# A helical minibinder against the protein component of ribonuclease P

A binder for this site on the ribonuclease P protein component from Gordonia has to cover exposed hydrophobic side chains on neighbouring helices while accommodating the charges and hydroxyls around them. All structures and effects on binding described here came from a prediction model, and none from an experiment.

Target sequence: MNAQQTSRRLVRGDFGRTIKSGARVGSRDLTIHFLRVGSAWPDAAGVRKDVALVGGPWFGLIVSKAVGNSVVRHTVARRLRAAFAYLCDSVDLGETYVVIRARPSAATASSLELGKQLVQALKKMESR

Starting binder, 86 residues: SRSWYDLLKEGGFDERARRIIERLIELWAEGNEEEAMRRLDELAETDEELFDFVMEVLRDSFEGNPEAQEIIDEAMRRFFRRLLNS

The two are predicted to dock like this:
Amino acid sequence: MNAQQTSRRLVRGDFGRTIKSGARVGSRDLTIHFLRVGSAWPDAAGVRKDVALVGGPWFGLIVSKAVGNSVVRHTVARRLRAAFAYLCDSVDLGETYVVIRARPSAATASSLELGKQLVQALKKMESR
Amino acid sequence: SRSWYDLLKEGGFDERARRIIERLIELWAEGNEEEAMRRLDELAETDEELFDFVMEVLRDSFEGNPEAQEIIDEAMRRFFRRLLNS
């Protein structure tokens, strides 16, 4: 296990809440949602016991068929996971849910280009 | 996987890119990771487009080499830190 702050897989309910309630930032190839998580999140009773209250960030990807075939989608997902890992190693995101939606143009973006967009999205979100 | 020379020809980059990659490989073979990293940092600061290309070539050329991948990862982490601090 590397020492990097690694993303944890979002559960389905966390995807919806992050998209609906999070800060949305667009870039050339991505739409990114950021949601800071309070102690009562994410369940309806406001009870959180373990993973979401400790650590973070939590990470989810949406790479639809509009991006390309299964090979292209896998490549885009791999690049985004790597870019997000570099981001997590470079800044403490804290207890934040992050959902990244790839636009169709992401199919031709390099890991560096996607990484720059993630950094700029974070900077925009923090400036709000 | 393809050799890095093949990737250069497909990418259309000139002799400068070839020399940079050759020098980095030489430094790694000599065990001089600090100088290799310094050169990658300088490239990232002076020519991001070329840095992006060089990093893609190195990642593809050294797939399956964990020592080389760690150097590549560290160069990327340094790049992200600079972006976050700019």

The starting binder, the first running best, approached with helix 4 (Glu48, Phe51, Asp52) and helix 5 (Asp73 to Leu84).

## The end of helix 5 and its helix 4 neighbours

Trial 1 put tyrosine in place of Glu48, histidine in place of Arg77, isoleucine in place of Leu83 and tryptophan in place of Leu84. It ranked far worse, with no reliable docking. The side chains forming salt bridges to target Lys116 and Asp89 were gone, and tryptophan may have crowded target Val119.

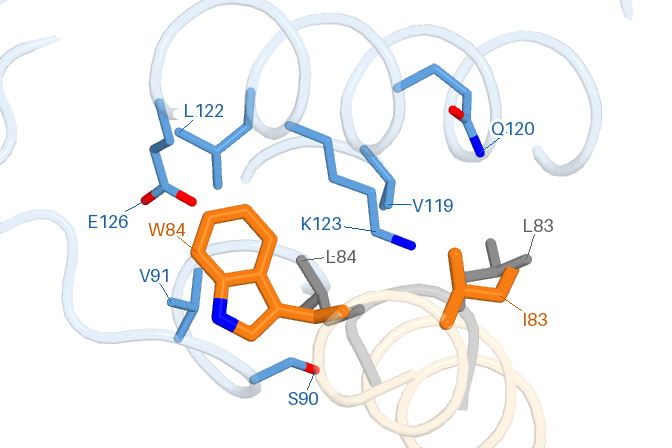
Trp84 and Ile83 overlaid on the earlier pose near target Val119 and Lys123, with old side chains gray, new ones orange and target residues blue. Throughout, dashed lines are the polar contacts of just the one model drawn; the text counts only contacts that most of the models share.

With asparagine in place of Asp73, glycine in place of Met76, methionine in place of Leu83 and phenylalanine in place of Leu84, trial 2 was predicted to bind far worse. Its placement was uncertain. Glycine tends to weaken helices and could not replace methionine's packing on target Tyr86.

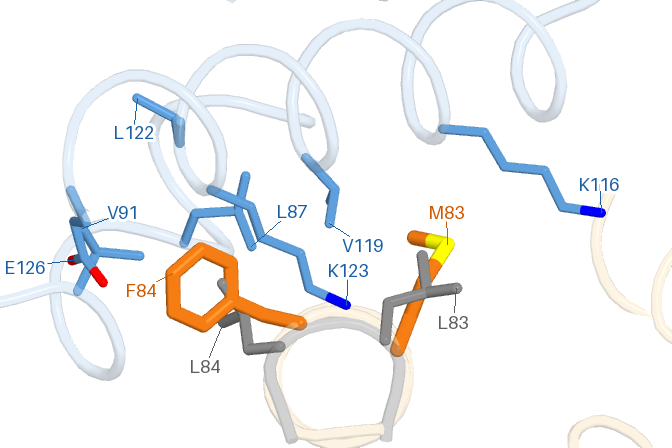
Phe84 and Met83 near target Leu87, Val119 and Lys123.

Tyrosine in place of Asp52 and threonine in place of Leu83, in trial 3, were predicted to be severely damaging. No convincing complex emerged. Aspartate had hydrogen-bonded to target Ser110, and leucine had covered target Lys116 and Val119; either loss could have mattered.

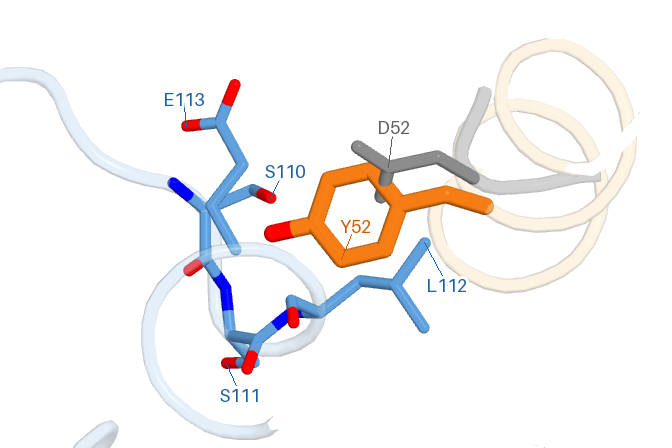
Tyr52 overlaid on the earlier pose near target Ser110 and Leu112.

Trial 4, with aspartate in place of Phe51 and phenylalanine in place of Leu84, was much less likely to bind, by the model. The pose was unresolved, but a carboxylate would poorly replace the ring lying against hydrophobic target Leu112.

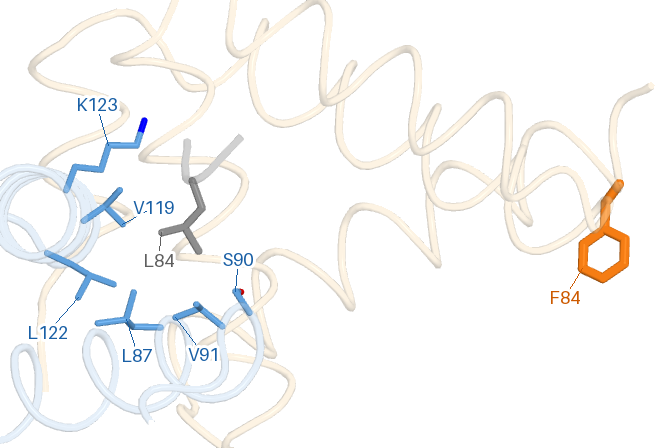
Phe84 overlaid on the earlier pose near target Leu87 and Val119.

## Around target Tyr86, Val119 and Ser110

Trial 5 placed histidine in place of Asp73 and isoleucine in place of Phe80. It ranked better and became the running best. Histidine kept the hydrogen bond and packing with target Tyr86, a ring that binder Arg77 now also touched. Isoleucine retained target Tyr86, Gly115 and Val119 but gave up Ala83 and Leu87. Its smaller size may have eased the fit, though neither mutation was tested alone.

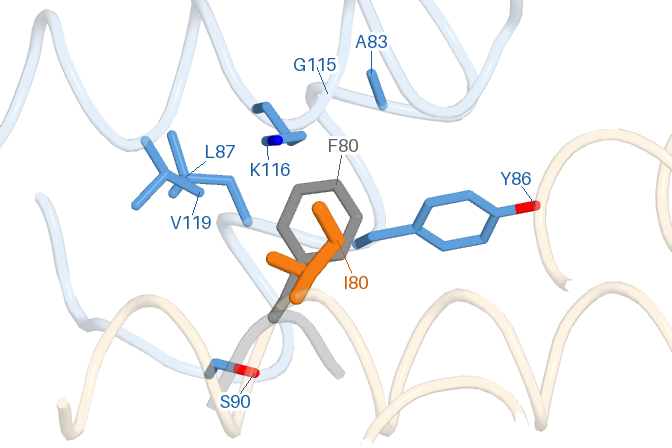
Ile80 in place of Phe80, near target Tyr86, Gly115 and Val119.

Given isoleucine in place of Leu83 and methionine in place of Leu84, the modelled interaction got weaker in trial 6. Isoleucine preserved the old contacts, while methionine left target Leu87 for Leu122 and Lys123. Binder Ser86 lost a hydrogen bond to that lysine, a possible cost.

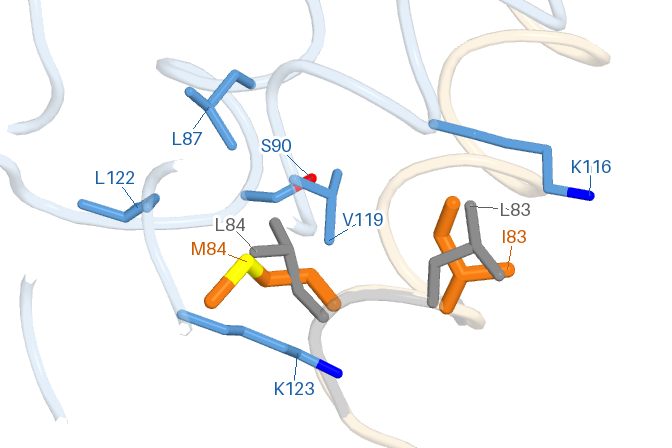
Met84 and Ile83 near target Val119, Leu122 and Lys123.

Trial 7 combined glycine in place of Asp52 with methionine in place of Leu84 and ranked far worse. Methionine found hydrophobic partners, including target Val91 and Leu122. Glycine, however, lost the hydrogen bond to target Ser110 and scarcely reached target Leu112.

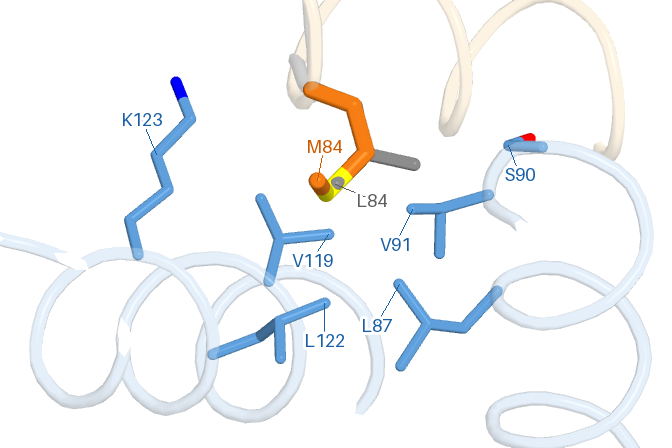
Met84 near target Leu87, Val91 and Leu122.

Glycine in place of Asp52 and alanine in place of Glu70 made trial 8 far less likely to bind, by the model. Position 70 had no lasting target contact before or after, and binder His73, Arg77 and Ile80 lost interactions with target Tyr86. Together with trial 7, this suggested that Asp52 anchored this version of helix 4, despite the like charge of nearby target Glu113.

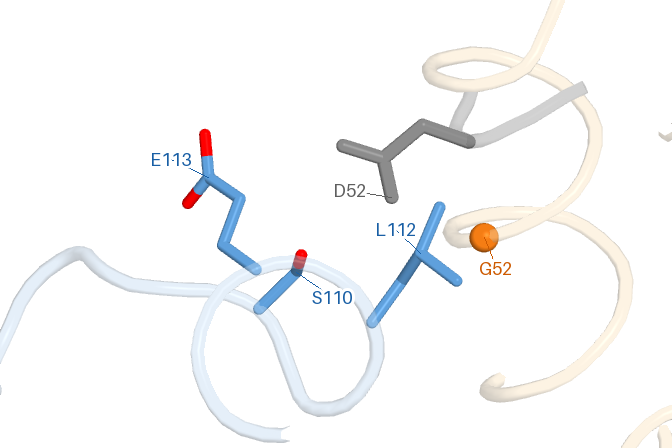
Gly52 near target Ser110, Leu112 and Glu113.

In trial 9, valine in place of Arg77 and methionine in place of Leu84 were predicted to be advantageous, and both were carried forward. Valine still packed on target Tyr86 and Asp89, and its backbone hydrogen-bonded to target Ser90. Methionine met target Val91, Val119 and Leu122. Binder His73 switched its hydrogen bond to target Asp89, while binder Arg59 formed one with target Tyr86. Methionine had also appeared in poorer variants, so its value probably depended on its neighbours.

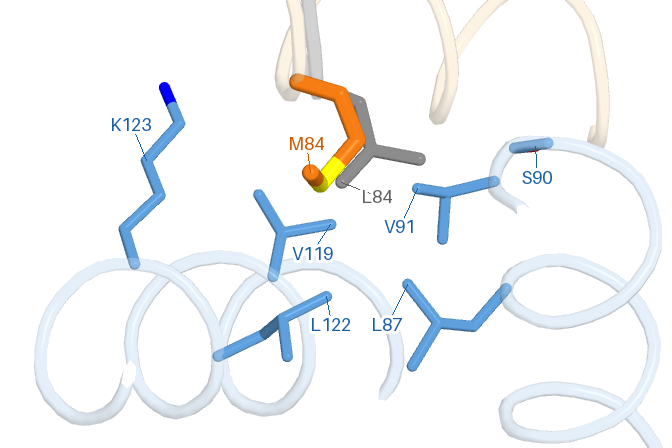
Met84 near target Val91, Val119 and Leu122.

Trial 10, with arginine in place of Tyr5 and valine in place of Met84, was predicted to bind better and became the running best. Position 5, in helix 1, made no steady target contact. Valine kept target Val91 and Val119 while releasing Leu122. New hydrogen bonds joined binder Arg81 to target Ser90 and binder Ser86 to target Lys123, perhaps because the shorter side chain let the helix settle.

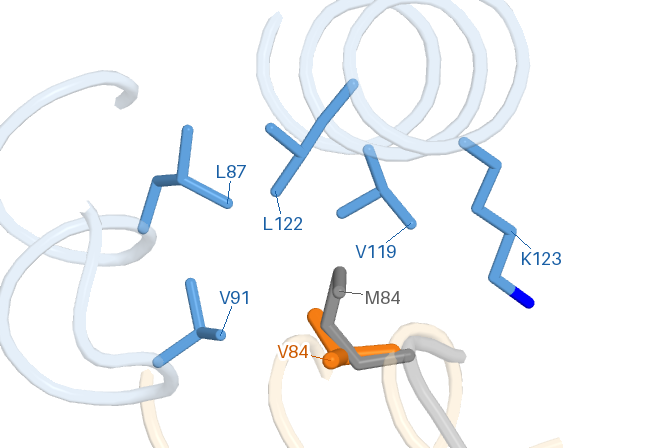
Val84 in place of Met84, near target Val91 and Val119.

## The charged rim and the centre

Trial 11 introduced leucine in place of Glu48, aspartate in place of His73, methionine in place of Leu83 and lysine in place of Ser86. It ranked far worse and gave no dependable pose. The salt bridge to target Lys116 was no longer possible, and like charges would have faced target Asp89 and Lys123.

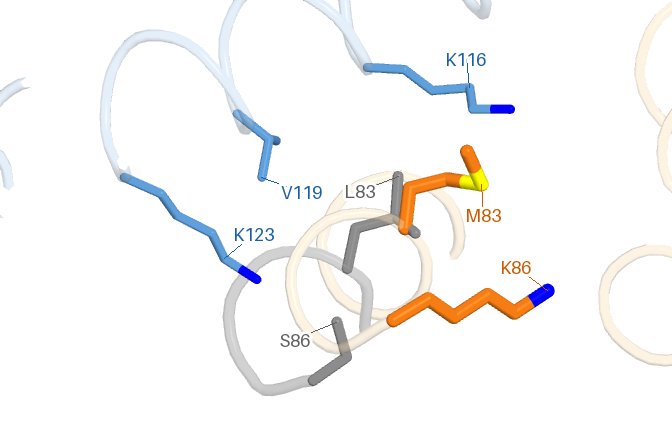
Met83 and Lys86 overlaid on the earlier pose near target Lys116 and Lys123.

With tyrosine in place of Glu48, valine in place of Phe51, threonine in place of Arg59 and tryptophan in place of Ile80, trial 12 was predicted to bind much worse. The model could not place it confidently. Tryptophan may have been too large opposite target Gly115, though the partners of target Lys116, Leu112 and Tyr86 had changed too.

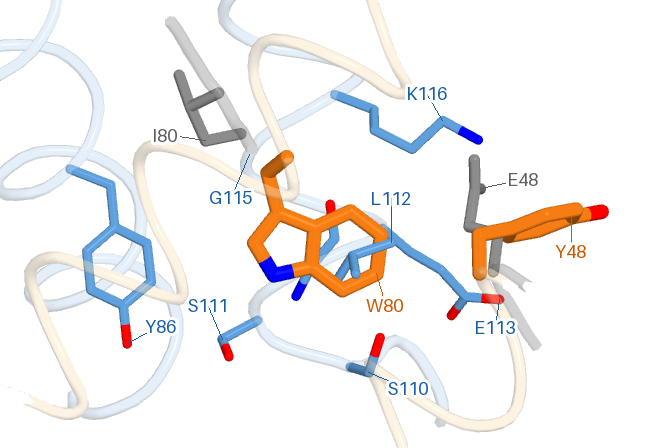
Trp80 and Tyr48 overlaid on the earlier pose near target Tyr86, Gly115 and Lys116.

## Helix 4 beside target Arg79 and Ser111

Trial 13 had histidine in place of Arg2, glycine in place of Asp52, histidine in place of Phe53 and aspartate in place of Glu56. The modelled interaction got stronger, and all four mutations entered the running best. His2 stayed clear of the target, and Gly52 and His53 only grazed it. Where glutamate had hardly engaged, Asp56 formed a salt bridge with target Arg79, packed on target Ser110 and hydrogen-bonded to the side chain and backbone of target Ser111. Binder Asp60 also paired with target Arg78. This new anchor plausibly made Asp52 dispensable.

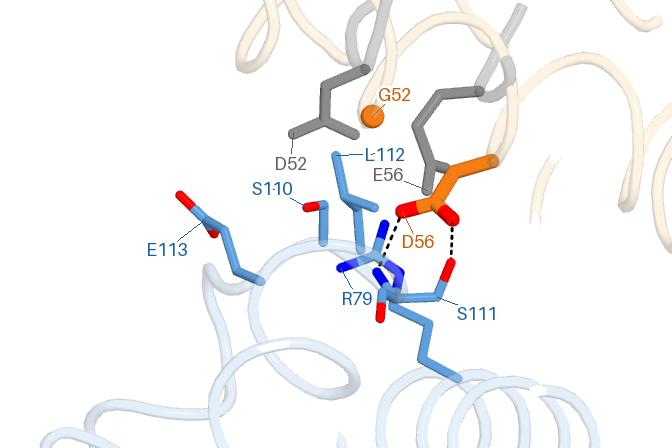
Asp56 and Gly52 near target Arg79, Ser110 and Ser111.

Histidine in place of Phe51, glutamate in place of Asp56, arginine in place of Met76 and tyrosine in place of Ile80 made trial 14 rank far worse. Positions 51 and 76 let go of target Leu112, and the longer acid at 56 lost its salt bridge and hydrogen bonds. Tyrosine's wider reach, to target Ala83, Leu87 and Val119, did not rescue the variant.

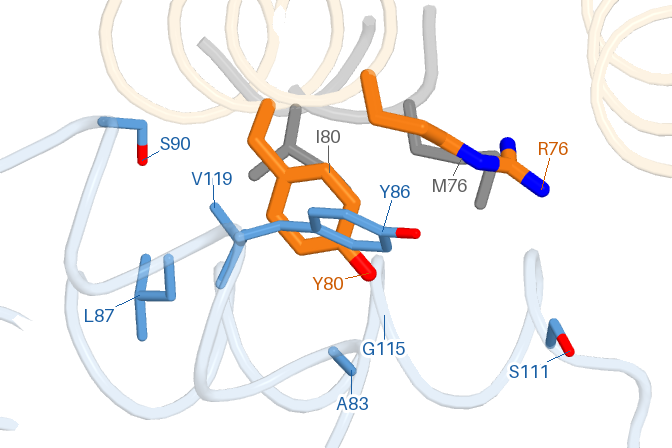
Tyr80 and Arg76 near target Tyr86, Leu87 and Gly115.

Trial 15 used lysine in place of Glu48, leucine in place of Phe51, alanine in place of Asp56 and arginine in place of Glu63, a loop residue without steady target contact. These were predicted to be highly damaging, and docking was uncertain. The acids paired with target Lys116 and Arg79 had both been removed.

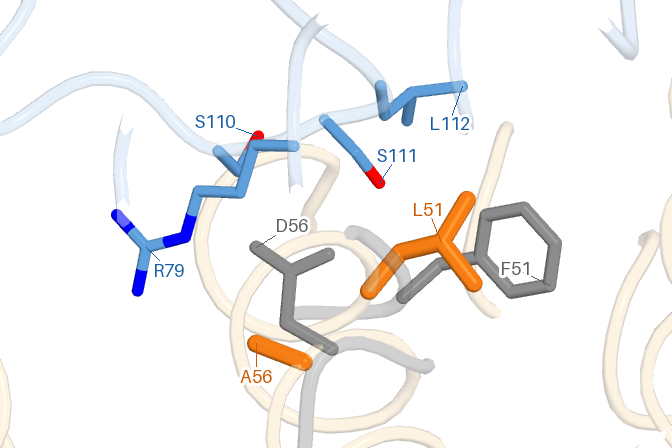
Ala56 and Leu51 overlaid on the earlier pose near target Arg79 and Leu112.

## Side chains along both helices

With threonine in place of Glu48, alanine in place of His53, tyrosine in place of Val77 and threonine in place of Val84, trial 16 ranked far worse. No trustworthy pose showed why. Possible costs included the missing charge opposite target Lys116 and a hydroxyl facing hydrophobic target Val91 and Val119.

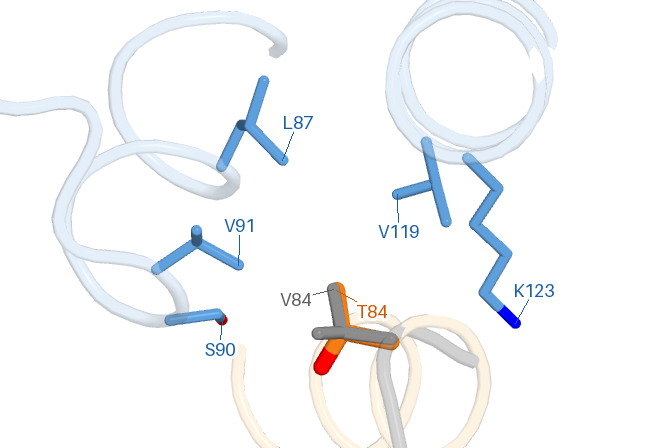
Thr84 near target Val91 and Val119.

Trial 17, with asparagine in place of Asp56 and isoleucine in place of Phe79, was predicted to bind far worse. Asparagine still touched target Ser110 but lost the salt bridge and hydrogen bonds, suggesting that aspartate's charge mattered as well as its shape. Isoleucine also largely gave up the ring's packing on target Leu112 and Lys116.

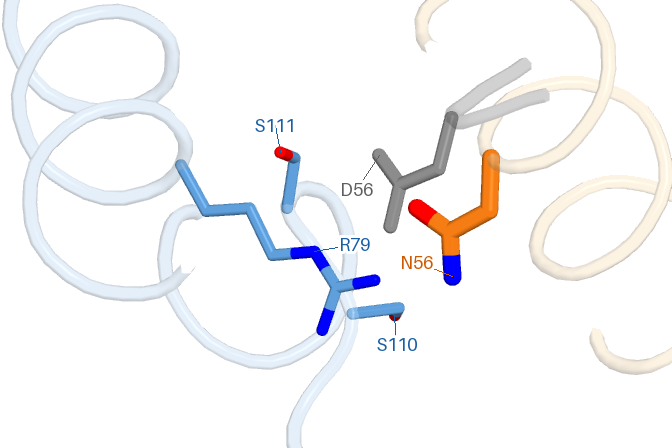
Asn56 near target Arg79, Ser110 and Ser111.

Alanine in place of Glu48 and asparagine in place of Arg59 weakened the modelled interaction in trial 18. Alanine lost the salt bridge to target Lys116. Asparagine removed a like charge near target Arg79, but forfeited packing on target Ala82 and hydrogen bonds to target Tyr86 and Ser111.

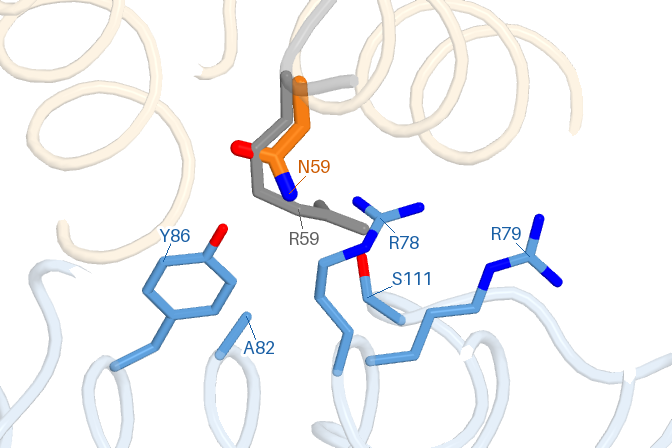
Asn59 near target Arg78, Tyr86 and Ser111.

## What the target asks of a binder

The best design, from trial 13, accumulated the mutations kept in trials 5, 9 and 10. It ranked far better than the start, with a confidently predicted interface.

Final sequence: SHSWRDLLKEGGFDERARRIIERLIELWAEGNEEEAMRRLDELAETDEELFGHVMDVLRDSFEGNPEAQEIIHEAMVRFIRRLVNS

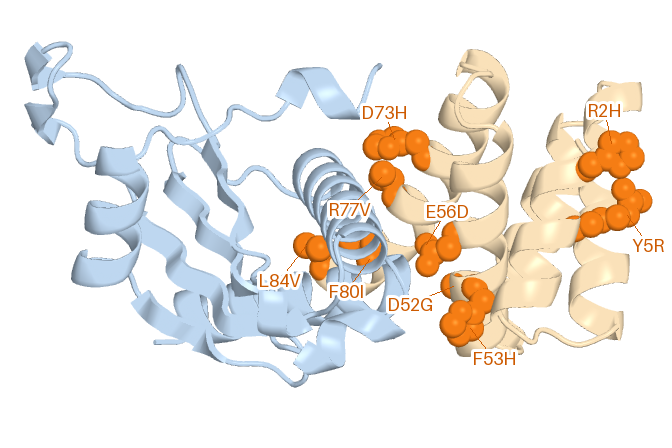
The final complex, with the target pale blue, the binder pale orange and side chains that differ from the start as orange spheres.

Although mutations always came in groups, the predictions favor acids facing the target's basic rim: binder Glu48 at Lys116, Asp60 at Arg78, and a short Asp56 between Arg79 and Ser111. They favor hydrophobic cover for target Leu112 from binder Phe51, Met76 and Phe79, and compact Val77, Ile80 and Val84 along target Tyr86, Gly115 and Val119, with binder Leu83 against target Lys116. Binder Arg59, His73 and Ser86 supply hydrogen bonds to target Tyr86, Asp89 and Lys123, respectively. The predictions argue against large rings at binder positions 80 and 84, polar groups against target Leu112, like charges at the rim, and removing the acid near target Ser110 and Ser111 without providing another.